Redesigning a minibinder against a minor capsid protein

The target was a minor capsid protein, or possibly one domain of it. Its binding site spanned a helix, neighbouring strands and several loops, with many aromatic and aliphatic side chains.

Target sequence: MSVFDYNRSRTTVDRLFHKFGQSGTLIRTSNSGSSWDPDVTNDTYPCQLVVLSYSAKDIDGTLIKSGDKQVYVSPIGLKIEPETTDKLIIHGKENTIVSVLEFRPADPVVYYECQCRL

Starting 69-residue binder: RERLLELIAILFRLLRALIRYLIGSRRRARRLKREFRRIYRRYRRDPSIDDDEAFDEVEEAIDEVLAED

Here is the predicted structure of the unmutated complex.
């Protein structure tokens, strides 16, 4: 029995995101200066997204708020891994990434699930 | 093994959302639901089923949906 190759799954997920999802932009803010004299830059990274809404069931009893978006991000073509406080441009509007979950049973990562908030 | 089951469930959720909102075909949505449920149940219940075999069936179901689009 061979070990399942999650590169195969990663590719299949990316196909779905290109077929049924949308293009987006990940923005990473970096500061090469200091906290009292910052030198802030915004780097942009194109990515493929599927944007869903959280259900009412998901919202109750958790940190997920009404209006949050459940955004699946394809790792293919993405040079960085999404992190909290990164931004995602969705439908021309800037959203903040509040949490990131990755589906990585082995290497490589298959997809990221980002909780996004305006 | 459980990780692949999670992936199958998520792929179903994504495809169902698409079929309901973009394609609008209740017939395709019901067929997709039956296929993914069958694959998921077989794979979960029968430890002899290879991971590659289970994912082959998932990809075949996905390809069917893509071909109809």
């Amino acid at each position: 029995m061979s070990v399942f190759d999650y590169n195969r799954s990663r590719t299949t997920v990316d196909r779905l995101f290109h077929k049924f999802g949308q293009s987006g932009t990940l923005i990473r803010t970096s500061n090469s200066g200091s906290s009292w004299d910052p030198d802030v830059t915004n780097d942009t990274y194109p990515c493929q997204l599927v944007v869903l809404s959280y259900s009412a069931k998901d919202i109750d009893g958790t940190l997920i708020k009404s209006g949050d978006k459940q955004v699946y991000v394809s790792p293919i073509g993405l040079k960085i891994e999404p992190e909290t406080t990164d931004k995602l441009i969705i439908h021309g509007k800037e959203n903040t990434i509040v949490s990131v979950l990755e589906f990585r049973p082995a290497d490589p990562v298959v997809y990221y699930e980002c909780q996004c908030r305006l | 093994r459980e990780r692949l089951l999670e992936l199958i469930a998520i792929l179903f959720r994504l495809l169902r959302a698409l079929i309901r909102y973009l394609i609008g075909s209740r017939r395709r949505a019901r067929r997709l639901k039956r296929e993914f449920r069958r694959i998921y149940r077989r794979y979960r219940r029968d430890p002899s089923i290879d991971d590659d075999e289970a994912f082959d069936e998932v990809e075949e179901a996905i390809d069917e949906v893509l071909a109809e689009d």

Every structure and binding outcome described here came from computational prediction, not measurement.

At the start, the binder's first helix laid L7, I10, L14, L15 and L18 across a surface that included target F103, Y111, Y72, L52, L16 and F20. Its third helix placed F55 against target F4, R8, S9 and T12, while binder D52, D56 and E59 formed salt bridges with target R8. Each design was built on the best one so far, the parent sequence, and compared with it.

The first design changed L to W at position 18 and E to Q at position 59. L18 had rested on target F20, and E59 had paired with R8 and hydrogen-bonded to T12. Predicted binding was about the same. W18 reached target L16, F17, F20 and V50, but binder L14 lost F17, so the ring may simply have redistributed the packing. Q59 hydrogen-bonded to both of its predecessor's partners. Neither change was kept.

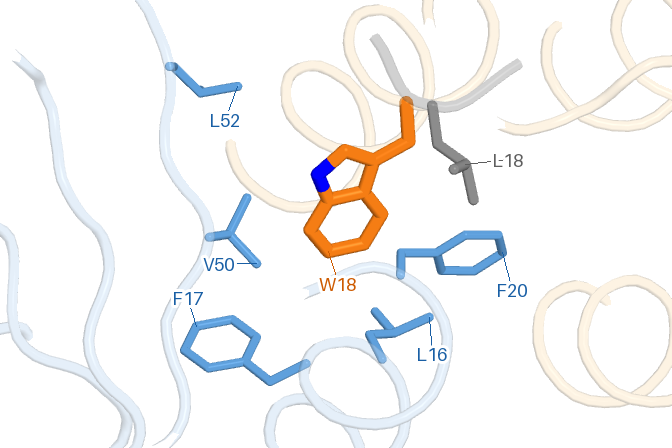
L to W at position 18, with the old side chain gray, the new one orange, and target L16, F17, F20, V50 and L52 blue. Dashes in these pictures mark polar contacts in a single prediction; the text counts only contacts that most of the models share.

Changing I to L at position 23 altered a first-helix residue with no consistent target contact. It made no real difference to the prediction. Leucine did not engage the target either, and the parent sequence stood.

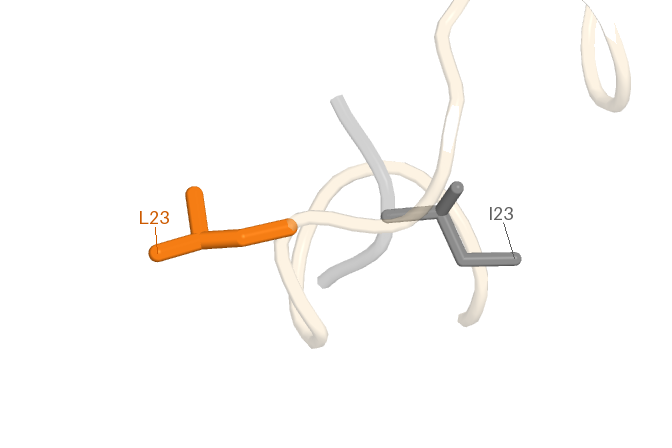
I to L at position 23, with no target residue near enough to draw.

Next came F to K at position 55, replacing the ring that lay against target F4, R8, S9 and T12. This was a poorer predicted binder. It could not be placed reliably, so its contacts were unknown. Losing aromatic packing and bringing a positive charge near target R8 were both plausible causes.

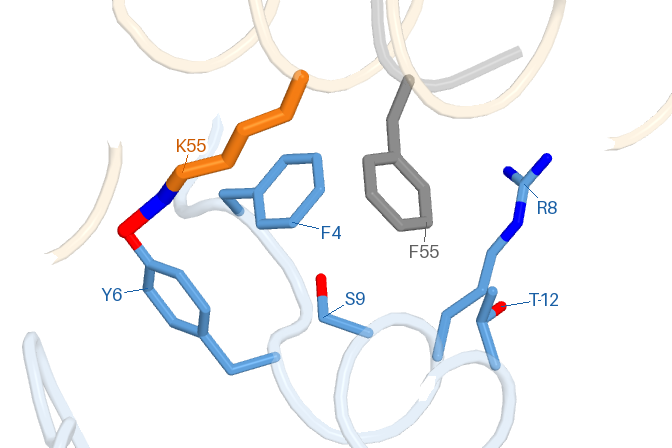
F to K at position 55, with target F4, R8, S9 and T12.

Another design combined F to Y at position 55 with D to Y at position 56, altering the same ring and a salt bridge to target R8. The result was a predicted loss, again without a trustworthy pose. The added hydroxyl may have fitted badly, or the missing charge may have mattered, but the two could not be separated.

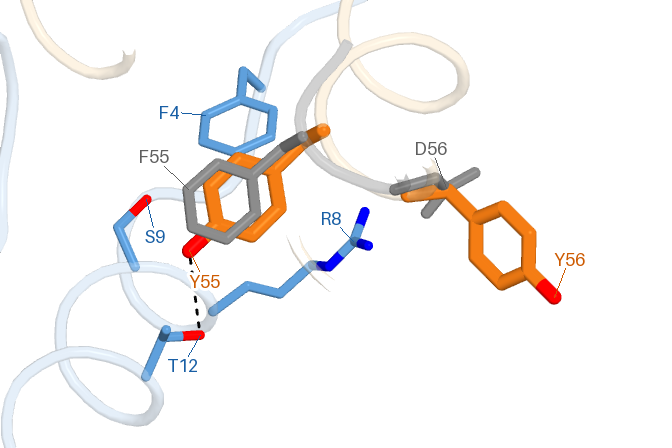
F to Y at position 55 and D to Y at position 56, with target F4, R8, S9 and T12.

The change of L to F at position 22 involved a first-helix leucine that only grazed target F20. This design was predicted to bind far more tightly and became the parent sequence. F22 packed against target F20, V50 and L52, probably because the larger ring could span the hydrophobic patch between helix and strand. The binder also shifted: its E6 and L7 moved from target F103 to P105, L7 gained S9, and F55 left T12.

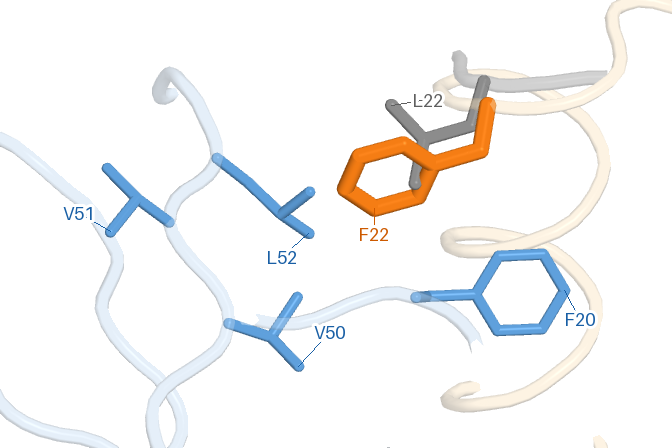
L to F at position 22 near target F20, V50 and L52, with the old binder overlaid on the new pose.

R to H at position 3 was then paired with L to F at position 7. R3 had touched target P105, and L7 had touched Y6, S9, P105 and V110. Predicted binding weakened. H3 added packing on target F4 and Y6 and hydrogen-bonded to Y6, while F7 lay against F4, S9 and V13. However, binder L4 lost its backbone hydrogen bond to Y6, and E6 and I10 left P105, suggesting that the new contacts displaced more useful ones.

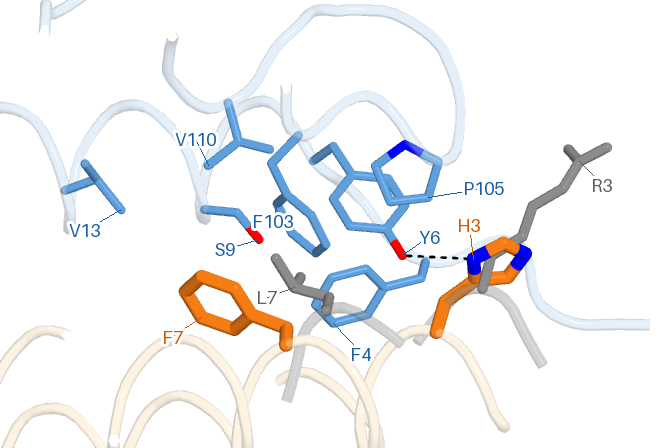
R to H at position 3 and L to F at position 7, with target F4, Y6, S9, V13 and P105.

The next design changed L to H at position 7, the same leucine beside target Y6 and P105, and D to S at position 50, a loop residue with no lasting contact. The prediction stayed level, and neither was retained. H7 kept the leucine's partners and hydrogen-bonded to target S9, perhaps offsetting the loss of P105 contact by binder E6 and I10.

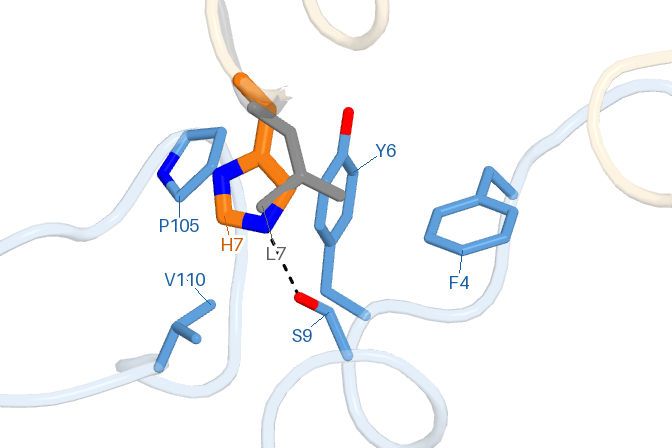
L to H at position 7, with target Y6, S9, P105 and V110.

I to V at position 10 came with E to S at position 59. I10 had packed against target F103, P105 and Y111, while E59 had held R8 and T12. The pair made a poorer predicted binder. V10 no longer reached P105, and S59 scarcely met R8 or T12. Shorter reach at either position could have explained it.

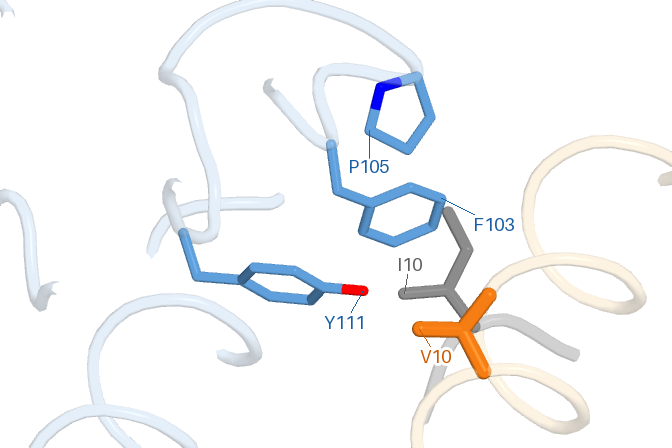
I to V at position 10, with target F103, P105 and Y111.

I to L at position 23 came up again, now that the isoleucine lay against target F20. There was no appreciable predicted gain or loss. Leucine made the same contact, as suited a similarly sized hydrophobic residue, and I23 stayed.

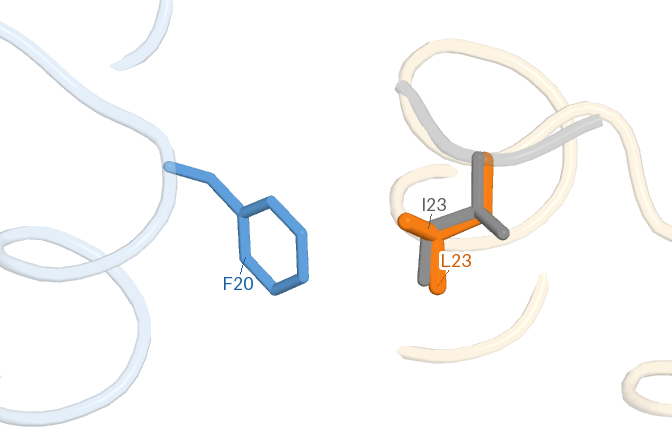
I to L at position 23, beside target F20.

A to K at position 17 replaced a first-helix alanine that just brushed target L52 and Y72. Predicted binding was essentially unchanged, so the change was not adopted. K17 lay along L52 and hydrogen-bonded to target Q70, while binder L18 traded target L16 for Y72. The hydrogen bond may have offered little over those with water.

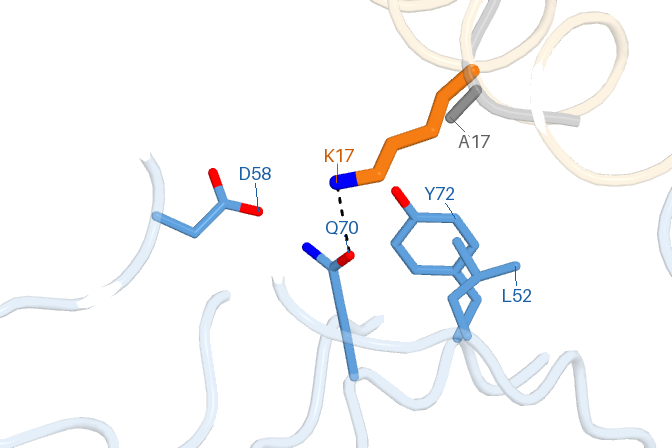
A to K at position 17, with target L52, Q70 and Y72.

A further design combined L to F at position 4 with A to K at position 17. Binder L4 had packed against target F4 and made a backbone hydrogen bond to Y6. This was a better predicted binder, and both changes entered the parent sequence. The new phenylalanine kept those interactions, K17 again met target L52 and Q70, and binder L7 exchanged target V110 for F4. Since lysine alone had been neutral, the likely source was aromatic packing between the two phenylalanines, possibly helped by K17.

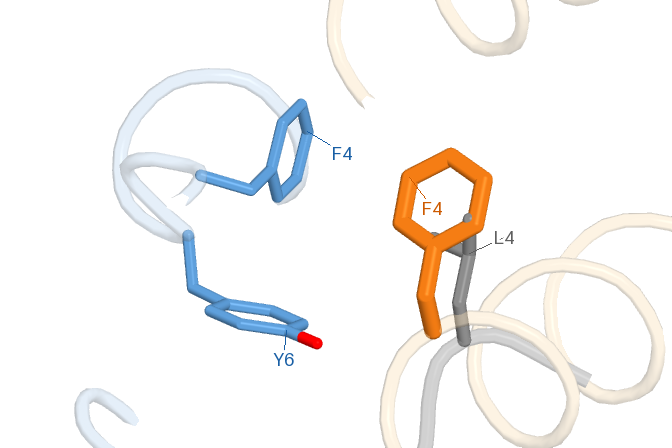
L to F at position 4, with target F4 and Y6.

F to G at position 4 and Y to A at position 21 followed. Binder F4 had lain on target F4, and Y21, further along the first helix, had covered target L52 and hydrogen-bonded to S53. The predicted loss was large. G4 and A21 hardly reached their partners, both positions lost their hydrogen bonds, and binder E6 and I10 came off target P105. Removing either ring could have been costly, and glycine may also have loosened the helix.

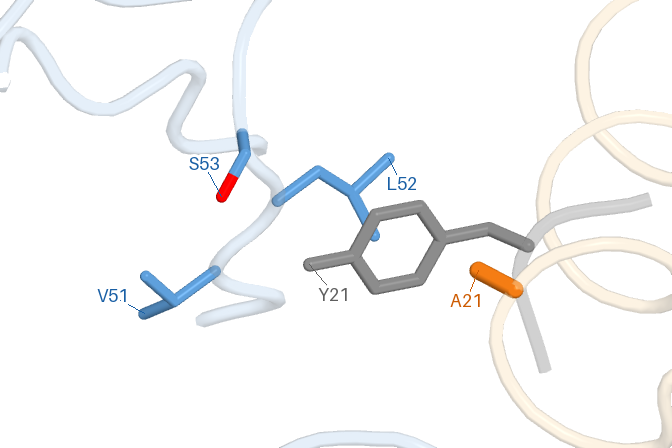
Y to A at position 21, with target V51, L52 and S53.

On its own, F to I at position 4 replaced the binder residue that met target F4 and Y6. The design was predicted to bind more weakly. I4 packed against both but lacked the backbone hydrogen bond to Y6. Hydrophobicity alone seemed insufficient, and the branched side chain may have seated this end of the helix differently.

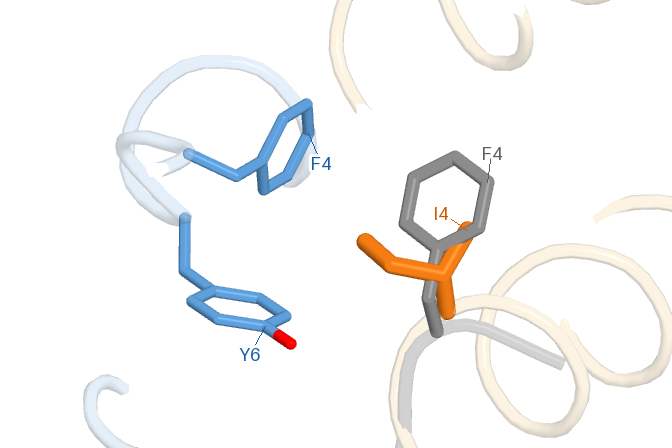
F to I at position 4, with target F4 and Y6.

In the third helix, D to Y at position 52 accompanied D to P at position 63. D52 had formed a salt bridge with target R8, whereas D63 only skimmed R15. A predicted loss followed. Y52 packed against target F4, D5 and R8 and hydrogen-bonded to the backbone of V3 and D5, while P63 made no stable contact. The lost charge pair, or proline disrupting the helix, may have outweighed the additions.

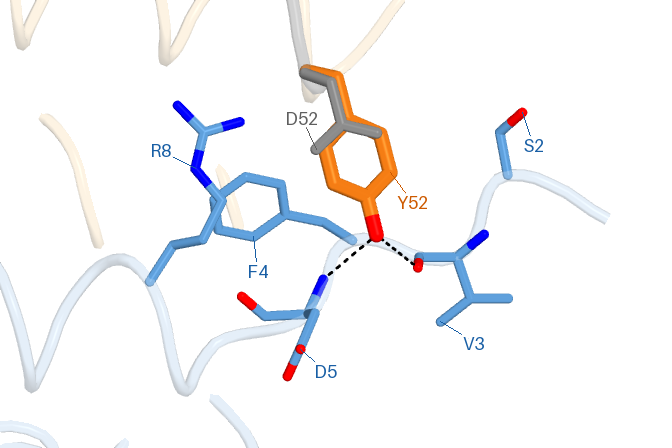
D to Y at position 52, with target V3, F4, D5 and R8.

L to W at position 7 was tried with F to M at position 22. L7 had contacted target F4, Y6, S9 and P105, and F22 had bridged F20, V50 and L52. This was a much poorer predicted binder. W7 reached target V110 and Y111 and hydrogen-bonded to S9, but binder F4 lost its backbone bond to Y6, and M22 missed V50. Crowding at one end and thinner packing at the other were both possible.

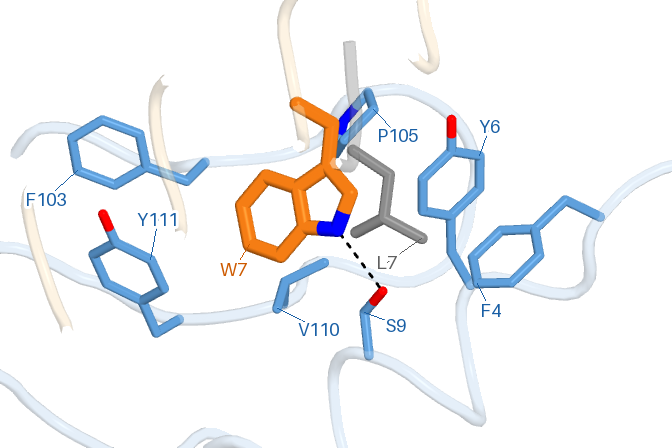
L to W at position 7, with target Y6, S9, P105, V110 and Y111.

Another design changed K to A at position 17 and F to R at position 22. Both old residues had touched target L52, with K17 also reaching Q70 and F22 reaching F20 and V50. Predicted binding fell sharply. A17 met only target Y72, and R22 only L52. Because alanine and lysine had performed alike earlier, suspicion fell mainly on placing a charged arginine in the hydrophobic patch.

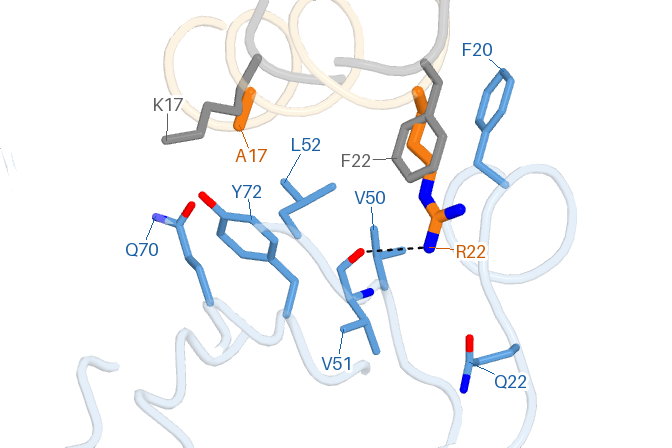
K to A at position 17 and F to R at position 22, with target F20, V50, L52, Q70 and Y72.

L to F at position 7 returned alongside Y to N at position 21. The leucine had sat among target F4, Y6, S9 and P105, and the tyrosine against L52 and S53. The design was predicted to bind far more weakly. F7 exchanged target F4 for F103, binder F4 lost its backbone bond to Y6, and N21 kept L52 without bonding to S53. Either extra bulk at 7 or shorter reach at 21 could have been responsible.

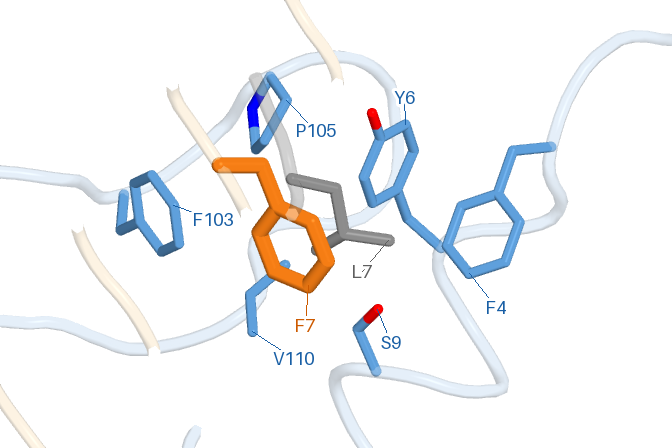
L to F at position 7, with target F4, Y6, S9, F103 and P105.

R to P at position 3 was combined with D to S at position 50. R3 had rested on target P105, and D50 had only a glancing contact with M1. The result was a predicted gain, and both changes were kept. P3 still met P105, S50 made no persistent contact, and binder D52 gained a hydrogen bond to target S2. These contacts did not clearly explain the gain, although proline often suits a helix's first turn.

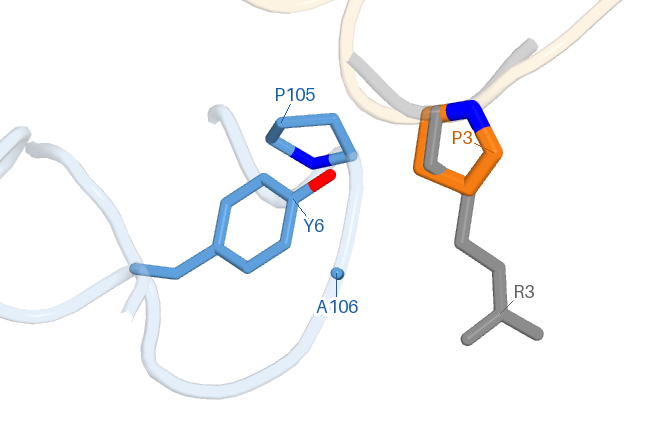
R to P at position 3, with target Y6, P105 and A106.

That design was the best overall and a far better predicted binder than the start, with a confidently modelled interface. It carried the new residues P3, F4, K17, F22 and S50.

Final sequence: REPFLELIAILFRLLRKLIRYFIGSRRRARRLKREFRRIYRRYRRDPSISDDEAFDEVEEAIDEVLAED

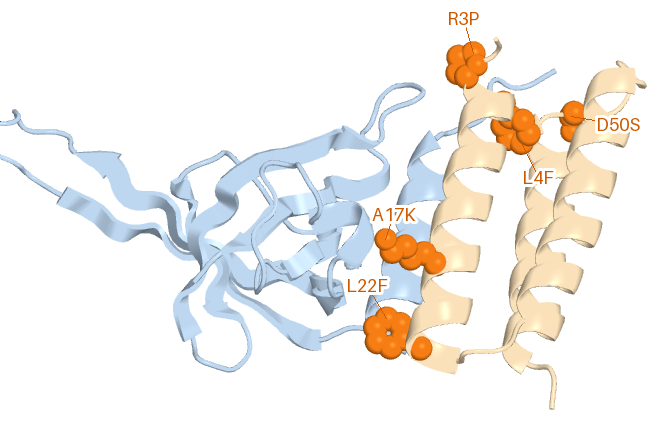
The whole final complex, with the target pale blue, the binder pale orange, and side chains that differ from the start as orange spheres.

For this target, the predictions favored a hydrophobic first helix with aromatic residues near both ends. The clearest preference was phenylalanine at 22, against target F20, V50 and L52. Phenylalanine also suited position 4, against target F4 with the backbone bond to Y6 intact. Tyrosine at 21, meeting target L52 and S53, had support only from paired changes. Binder L7, I10, L14, L15 and L18 supplied the packing in between, while positions 17 and 23 tolerated the alternatives tried. P3 and S50 were favored as a pair.

On the third helix, the predictions favored F55 with acidic neighbours around target R8, and a polar side chain at 59 long enough to reach R8 and T12. They disfavored designs with a positive charge at 22 or 55, small residues at 4 and 21, phenylalanine or tryptophan at 7, or proline within the third helix, although most of those changes were never tested alone.